How can a small protein cover a patch of oily side chains while accommodating the charged and polar groups around it? That is the problem this site on methylated-DNA--protein-cysteine methyltransferase from Pyrococcus furiosus poses for an 89-residue minibinder. Every structure and binding effect here is computed, not measured.

Target sequence: MILEVRKFQVKNKAVYIGTLSEDKIFGIIFSIDEPEVIRHRIPTLINFLEKRLNKKLEIKEGNSGFSDVVFKTLIGKISNEEAAEFIEVSYLTKFERKLYIYLVENVKRGEVITYGELAKILNTSSRAVGAAVKRNPYPIIVPCHRVIGRKNPYLYTPKPEYKKFLLEVEGWTS

Starting binder: GRMTERQFRRMARLAVTLLDDGEPAEAASPEQQAARARVALRFLEAVNDGDQAELDKHNERTRAVGLNESQQSLLRAVLRRAYKKYVAQ

In silico complex, binder last:
């Protein structure tokens, strides 16, 4: 599996994008102005994938080009639907696939949806939606940052400042 | 099967967009962009036609128009998606 990490300038910030891939993207990590965050998140993503794939992964650094897919999605040069052609989804649960596909197809750049609205659509609880959003292995491509709390946009968000930045890049403000 | 004209144009636009540099300071000239677009179209046609001899020239032709390793890998990923989605079905 190839690890590619690249740095991009987006507005006035340094966005670091990492991808783990073979012929498709298995997982994405990113950070904003915090290169150490990438280093700490790589082992976590690897462990997540090893559990889902039920095998040990061999990681090599390389130039896949998939960080550019993520970057071009972030800045709106390609759609989330176009970028989703390149993600590996075979290891996802049925619920995760349904939720992530819904977001990619129905919640466009510059738009948002609430946890409650999404839970209603998927016939599930807001808590189940929140958990699946939090564990999303394809940030930016699968636009979980567009899922917001009705009163608190950053509900269930470990790094609210990252979510705020992604929404601002898309032209959304609370 | 084969890509329809509409599907082919969609995959061609995606390929050209993905091969373009995201930062203006590093942007290819209009002439280089046109040459890269022609190479991408040539390979998409080869996927549609099953022309493996042309597809085997991927590294040679992409280097000739100044694509770096990441751009070469990315074009291969686009061609693989076009094949799996439209031709292999």
């Amino acid at each position: 599996m190839i690890l590619e990490v690249r740095k991009f300038q987006v507005k006035n910030k340094a966005v670091y994008i990492g991808t783990l891939s073979e012929d498709k993207i298995f997982g994405i990590i990113f950070s904003i102005d915090e290169p150490e965050v990438i280093r700490h998140r790589i082992p976590t993503l690897i462990n997540f994938l090893e559990k889902r794939l039920n095998k040990k992964l061999e990681i090599k650094e390389g130039n896949s080009g998939f960080s550019d897919v993520v970057f071009k999605t972030l800045i709106g040069k390609i759609s989330n639907e176009e970028a989703a052609e390149f993600i590996e989804v075979s290891y996802l649960t049925k619920f995760e696939r349904k939720l992530y596909i819904y977001l990619v197809e129905n919640v466009k750049r510059g738009e948002v949806i609430t946890y409650g609205e999404l839970a209603k659509i998927l016939n599930t609880s807001s808590r189940a939606v929140g958990a699946a959003v939090k564990r999303n292995p394809y940030p930016i491509i699968v636009p979980c940052h567009r899922v917001i709390g009705r009163k608190n946009p950053y509900l269930y968000t470990p790094k609210p400042e990252y979510k705020k930045f992604l929404l601002e890049v898309e032209g959304w403000t609370s | 099967g084969r890509m329809t004209e509409r599907q082919f144009r969609r995959m061609a636009r995606l390929a050209v967009t993905l091969l373009d540099d995201g930062e203006p300071a590093e942007a290819a000239s209009p002439e280089q962009q046109a040459a890269r677009a022609r190479v991408a179209l040539r390979f998409l046609e080869a996927v549609n036609d099953g022309d493996q001899a042309e597809l085997d020239k991927h590294n040679e032709r992409t280097r000739a128009v100044g694509l770096n390793e990441s751009q070469q890998s990315l074009l291969r990923a686009v061609l693989r998606r076009a094949y799996k989605k439209y031709v292999a079905q």

In the starting design, our first running best, binder helix 1 lays Leu14, Thr17 and Leu18 across a patch that includes target Val69, Ile78 and Phe86. Binder helix 4 runs from target Asn63 past Phe66 toward Asp23 and Glu85.

## Trial 1

Q: If S70V + V78M were the only difference from the running best, would predicted binding remain the same?

A: No, it would fall sharply. Binder Ser70 grazes the target around Asn63 and binder Val78 rests on target Phe86, but the variant has no reliable placement. Either larger side chain might crowd helix 4.

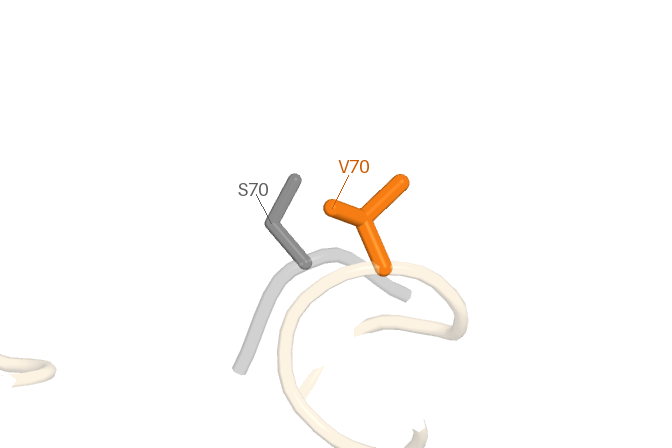
S70V, with the old binder overlaid on the new pose, old side chain gray and new orange; target residues, elsewhere blue, are too distant to draw. In every panel, a dashed line is a polar contact in that particular model; the text follows the consensus of the predictions, so the two can differ.

## Trial 2

Q: Is E23S + V78M a gain or a loss for binding, in your view?

A: Seemingly a large predicted loss, with no dependable pose. Binder loop residue Glu23 only brushes the target, so suspicion falls on the recurring V78M, though it is never tested alone.

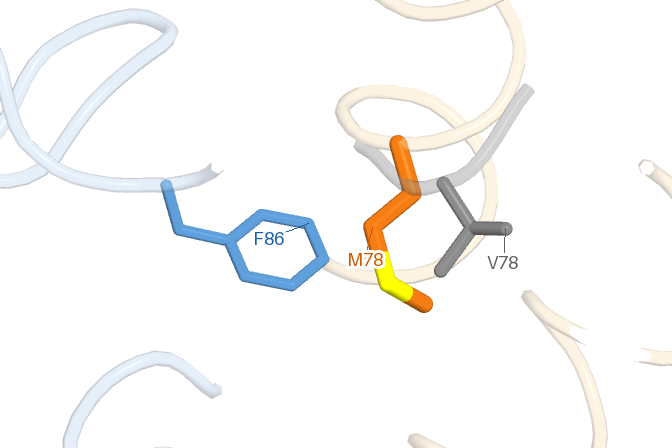
V78M beside target Phe86.

## Trial 3

Q: After T17Q + S70Q, does the binder bind more or less avidly?

A: Far less avidly, the prediction suggests. Binder Thr17 sits against target Lys77 and Ile78, where glutamine may be too long, but no trustworthy complex emerges to confirm this.

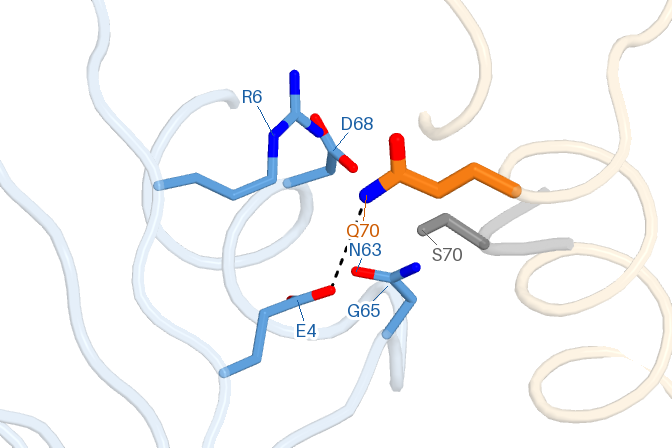
S70Q near target Glu4, Arg6 and Asn63.

## Trial 4

Q: Would you label T17E + L18Y as gain, loss or neutral for predicted binding?

A: Loss, and a large one. Binder Leu18 nestles among target Val69, Ile78 and Phe86. A bulky ring and a neighbouring charge may suit that oily patch poorly; the new pose is uncertain.

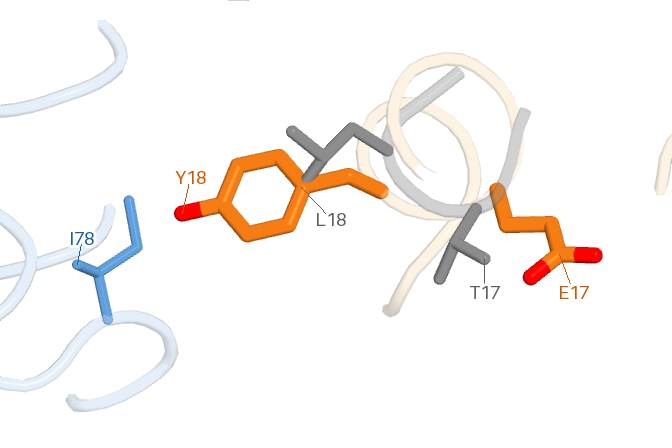
T17E + L18Y with target Ile78, the old binder overlaid on the new pose.

## Trial 5

Q: With E69L + S73H as the only difference, would predicted binding hold steady?

A: Yes, roughly. On helix 4, binder Leu69 lacks glutamate's hydrogen bond to target Asn63, while binder His73 keeps serine's bond to that residue's backbone. The starting design stays.

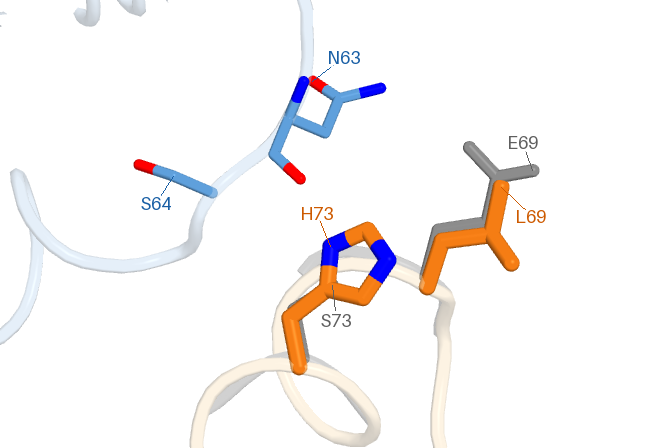
E69L + S73H beside target Asn63 and Ser64.

## Trial 6

Q: Would you call T17Q + L18Q + G22V a gain or a loss?

A: Seemingly a heavy loss in predicted binding, with no settled pose. Binder Gly22, in the loop, has no lasting contact to lose, whereas glutamine at 18 plausibly weakens a hydrophobic anchor.

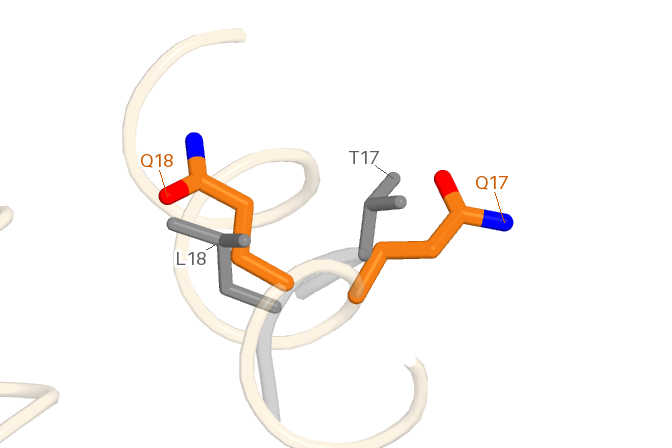
T17Q + L18Q, the old binder overlaid on the new pose, with no target residue near enough to draw.

## Trial 7

Q: After L18Y + L74R + R80T, is modelled binding more or less avid?

A: Much less avid, it seems. Besides enlarging binder Leu18, the changes put a charge where binder Leu74 meets target Gly65 and remove the arginine that pairs with target Asp23. Without a credible pose, the contacts cannot apportion blame.

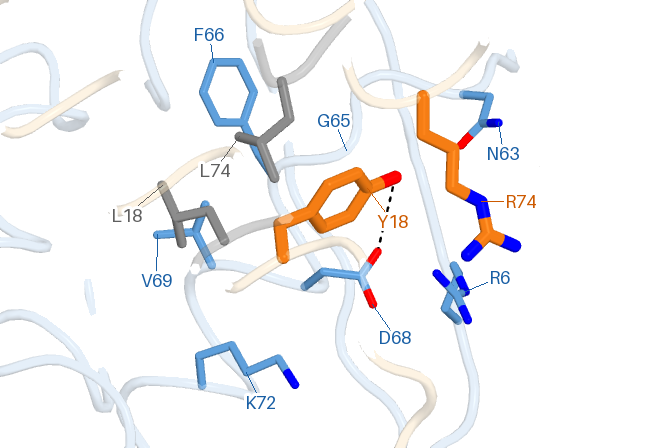
L18Y + L74R among target Gly65, Phe66, Val69 and Lys72.

## Trial 8

Q: Gain, loss or neutral: which describes predicted binding for E23D + A77S?

A: Neutral. Binder Asp23 makes no lasting contact. Binder Ser77, nearly as small as alanine, still meets target Phe66 and also touches Phe86. Neither change is kept.

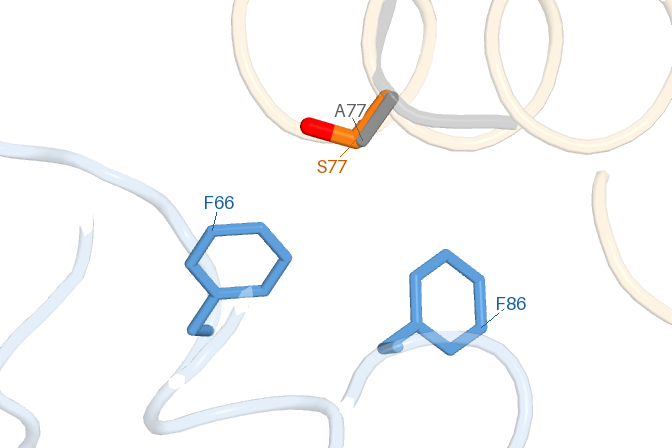
A77S with target Phe66 and Phe86.

## Trial 9

Q: If only E23Q + S70N + R81W differed, would predicted binding remain the same?

A: Yes, about the same. Binder Gln23 reaches target Phe8, and binder Asn70 hydrogen-bonds to target Glu4. On helix 4, binder Trp81 lies against target Glu85 and Phe86 but forfeits arginine's salt bridge to Glu85. These effects may cancel, and the running best stands.

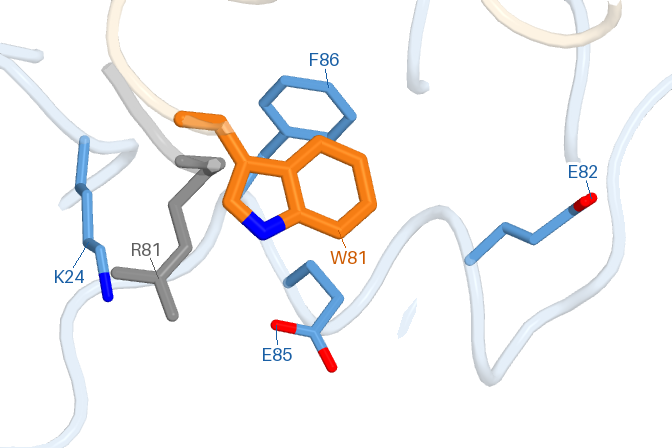
R81W near target Lys24, Glu85 and Phe86.

## Trial 10

Q: In your view, is L14M + R81N a gain or a loss?

A: Seemingly neither; predicted binding is a wash. Binder Met14 keeps leucine's contact with target Glu82 but not Phe86. Binder Asn81 retains the hydrogen bond to target Glu85's backbone, again suggesting that the salt bridge is dispensable. Nothing carries forward.

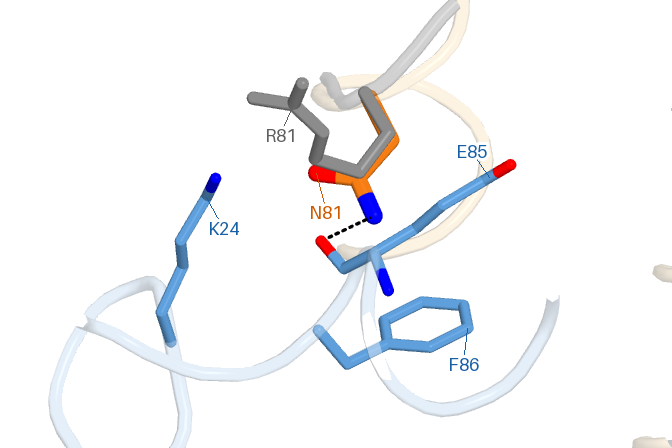
R81N near target Lys24, Glu85 and Phe86.

## Trial 11

Q: After L18W + S70N + S73T, does the binder hold on more or less avidly?

A: Far less avidly, as modelled, and its placement is unclear. S70N was tolerated in trial 9, which points toward tryptophan overfilling binder Leu18's niche or threonine disturbing the bond to target Asn63.

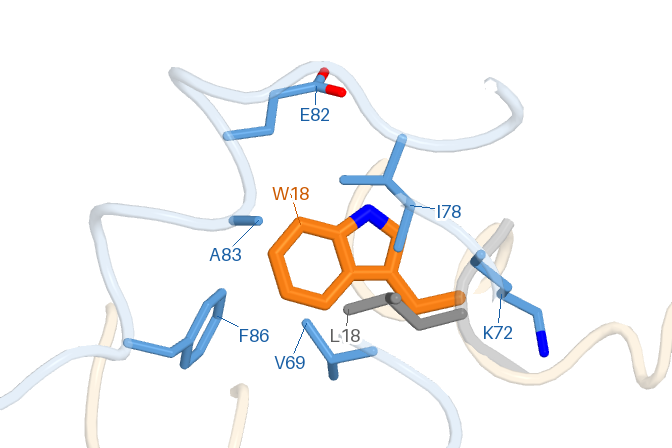
L18W among target Val69, Ile78 and Phe86.

## Trial 12

Q: How would you label D20E + V47L for predicted binding: gain, loss or neutral?

A: A large loss. Binder loop residue Asp20 pairs with target Lys77, while binder Val47, on helix 2, has no stable target contact. No reliable pose results, and the contacts do not explain why.

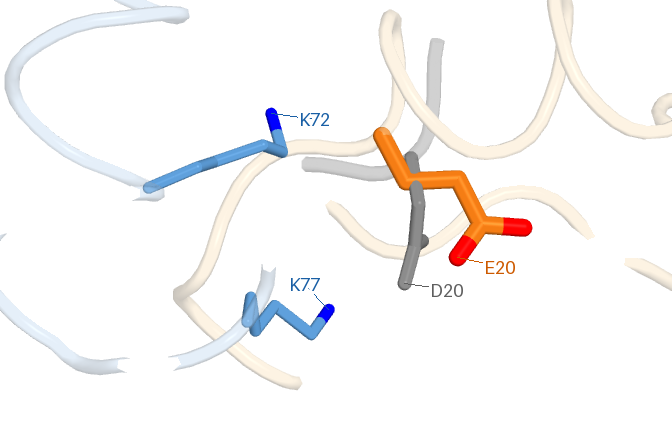
D20E beside target Lys72 and Lys77.

## Trial 13

Q: Were L14Y + K84R the only difference, would predicted binding stay the same?

A: No, it would drop steeply. Binder Leu14 touches target Glu82 and Phe86, and binder Lys84 pairs with target Asp23. Arginine preserves the charge, so tyrosine's bulk is the likelier cause, though the pose is too doubtful to tell.

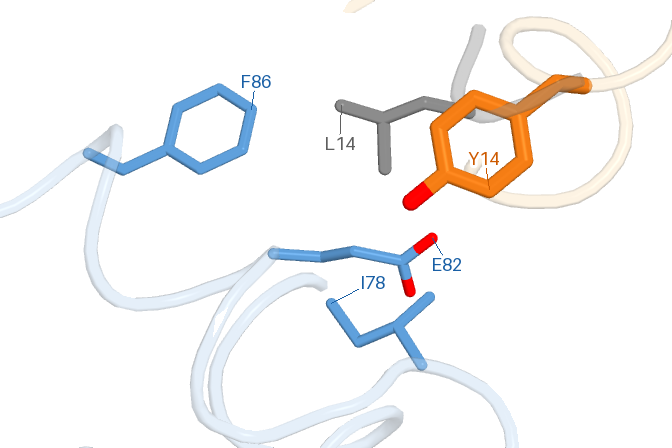
L14Y with target Ile78, Glu82 and Phe86.

## Trial 14

Q: Would you judge S70R + S73N a gain or a loss?

A: Seemingly a large gain in predicted binding. Where serine only skimmed the surface, binder Arg70 lies along target Arg6, Asn63 and Gly65 and hydrogen-bonds to Asn63. Its reach may outweigh repulsion from target Arg6. Binder Asn73 preserves the bond to target Asn63's backbone. The changes share the credit and form the new running best.

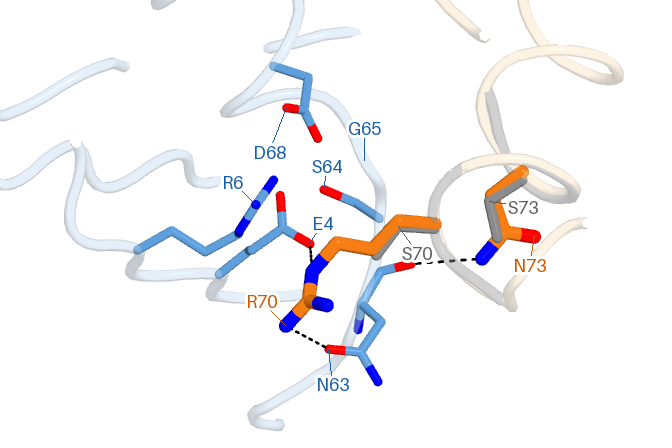
S70R + S73N among target Arg6, Asn63, Ser64 and Gly65.

## Trial 15

Q: After L14I + R70Y, is binding expected to be more or less avid?

A: Less avid, it seems. Binder Ile14 keeps leucine's partners, and binder Tyr70 keeps arginine's while adding target Glu4 and removing the like-charge pairing. Contacts that helix 4 loses with target Asp23, Glu85 and Phe86 might matter, but others appear, so the cause is unclear.

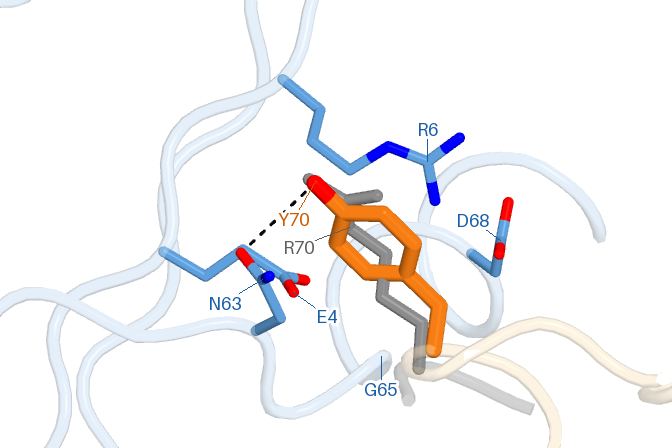
R70Y near target Glu4, Arg6 and Asn63.

## Trial 16

Q: Is G22V + Q72R a gain, a loss or neutral for predicted binding?

A: A slight gain. Unlike glycine, binder Val22 reaches target Phe8 and Phe71, while binder position 72 on helix 4 makes no lasting contact either way. Covering those rings plausibly helps, although G22V also featured in trial 6's loss. Both changes are kept.

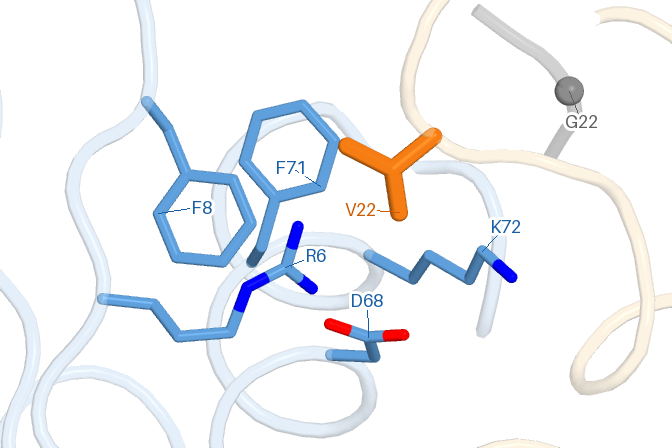
G22V with target Phe8 and Phe71, the old binder overlaid on the new pose.

## Trial 17

Q: If D20E + R38A + R81V were the only difference, would predicted binding remain the same?

A: No, it would increase slightly. Binder Glu20 restores a salt bridge to target Lys77 that the running best lacks, suggesting that trial 12's loss reflects V47L or the different background. Binder Val81 gives up the salt bridge to target Glu85, but touches Phe86 and removes a positive charge near target Lys24. Binder position 38, on helix 2, stays out of contact. All three changes are kept.

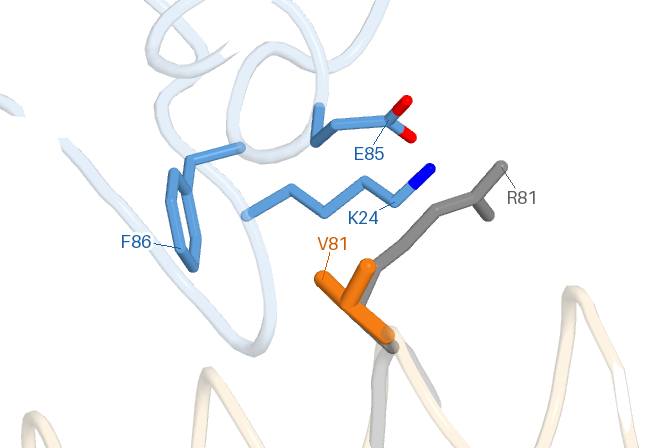
R81V near target Lys24, Glu85 and Phe86.

## What this target wants

The overall best carries D20E + G22V + R38A + S70R + Q72R + S73N + R81V. It ranks far above the start, with a confidently predicted interface.

Final binder: GRMTERQFRRMARLAVTLLEDVEPAEAASPEQQAARAAVALRFLEAVNDGDQAELDKHNERTRAVGLNERQRNLLRAVLRVAYKKYVAQ

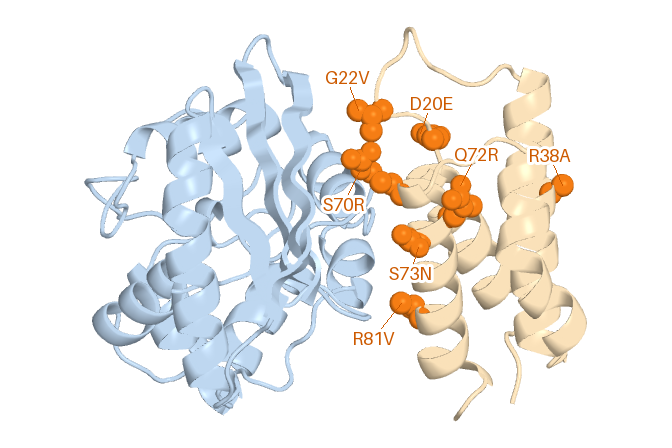
The final complex, target pale blue and binder pale orange, with side chains that differ from the start as orange spheres.

The predictions favor a modestly sized hydrophobic centre: binder Leu14, Leu18, Ala77, Val78 and Val81 around target Phe86, binder Leu74 on target Gly65 and Phe66, and binder Val22 on target Phe8 and Phe71. Compact binder Thr17 borders this centre at target Ile78.

At the rim they favor polar partners: binder Glu69, long Arg70 and Asn73 around target Asn63, and salt bridges from binder Glu20, Arg80 and Lys85 to target Lys77, Asp23 and Glu85, respectively. Binder positions 69 and 81 appear forgiving.

They disfavor variants with aromatics at binder positions 14 or 18, glutamine at 18, longer polar side chains at 17, or methionine at 78. Each was tried alongside other changes, so these cautions remain inferences.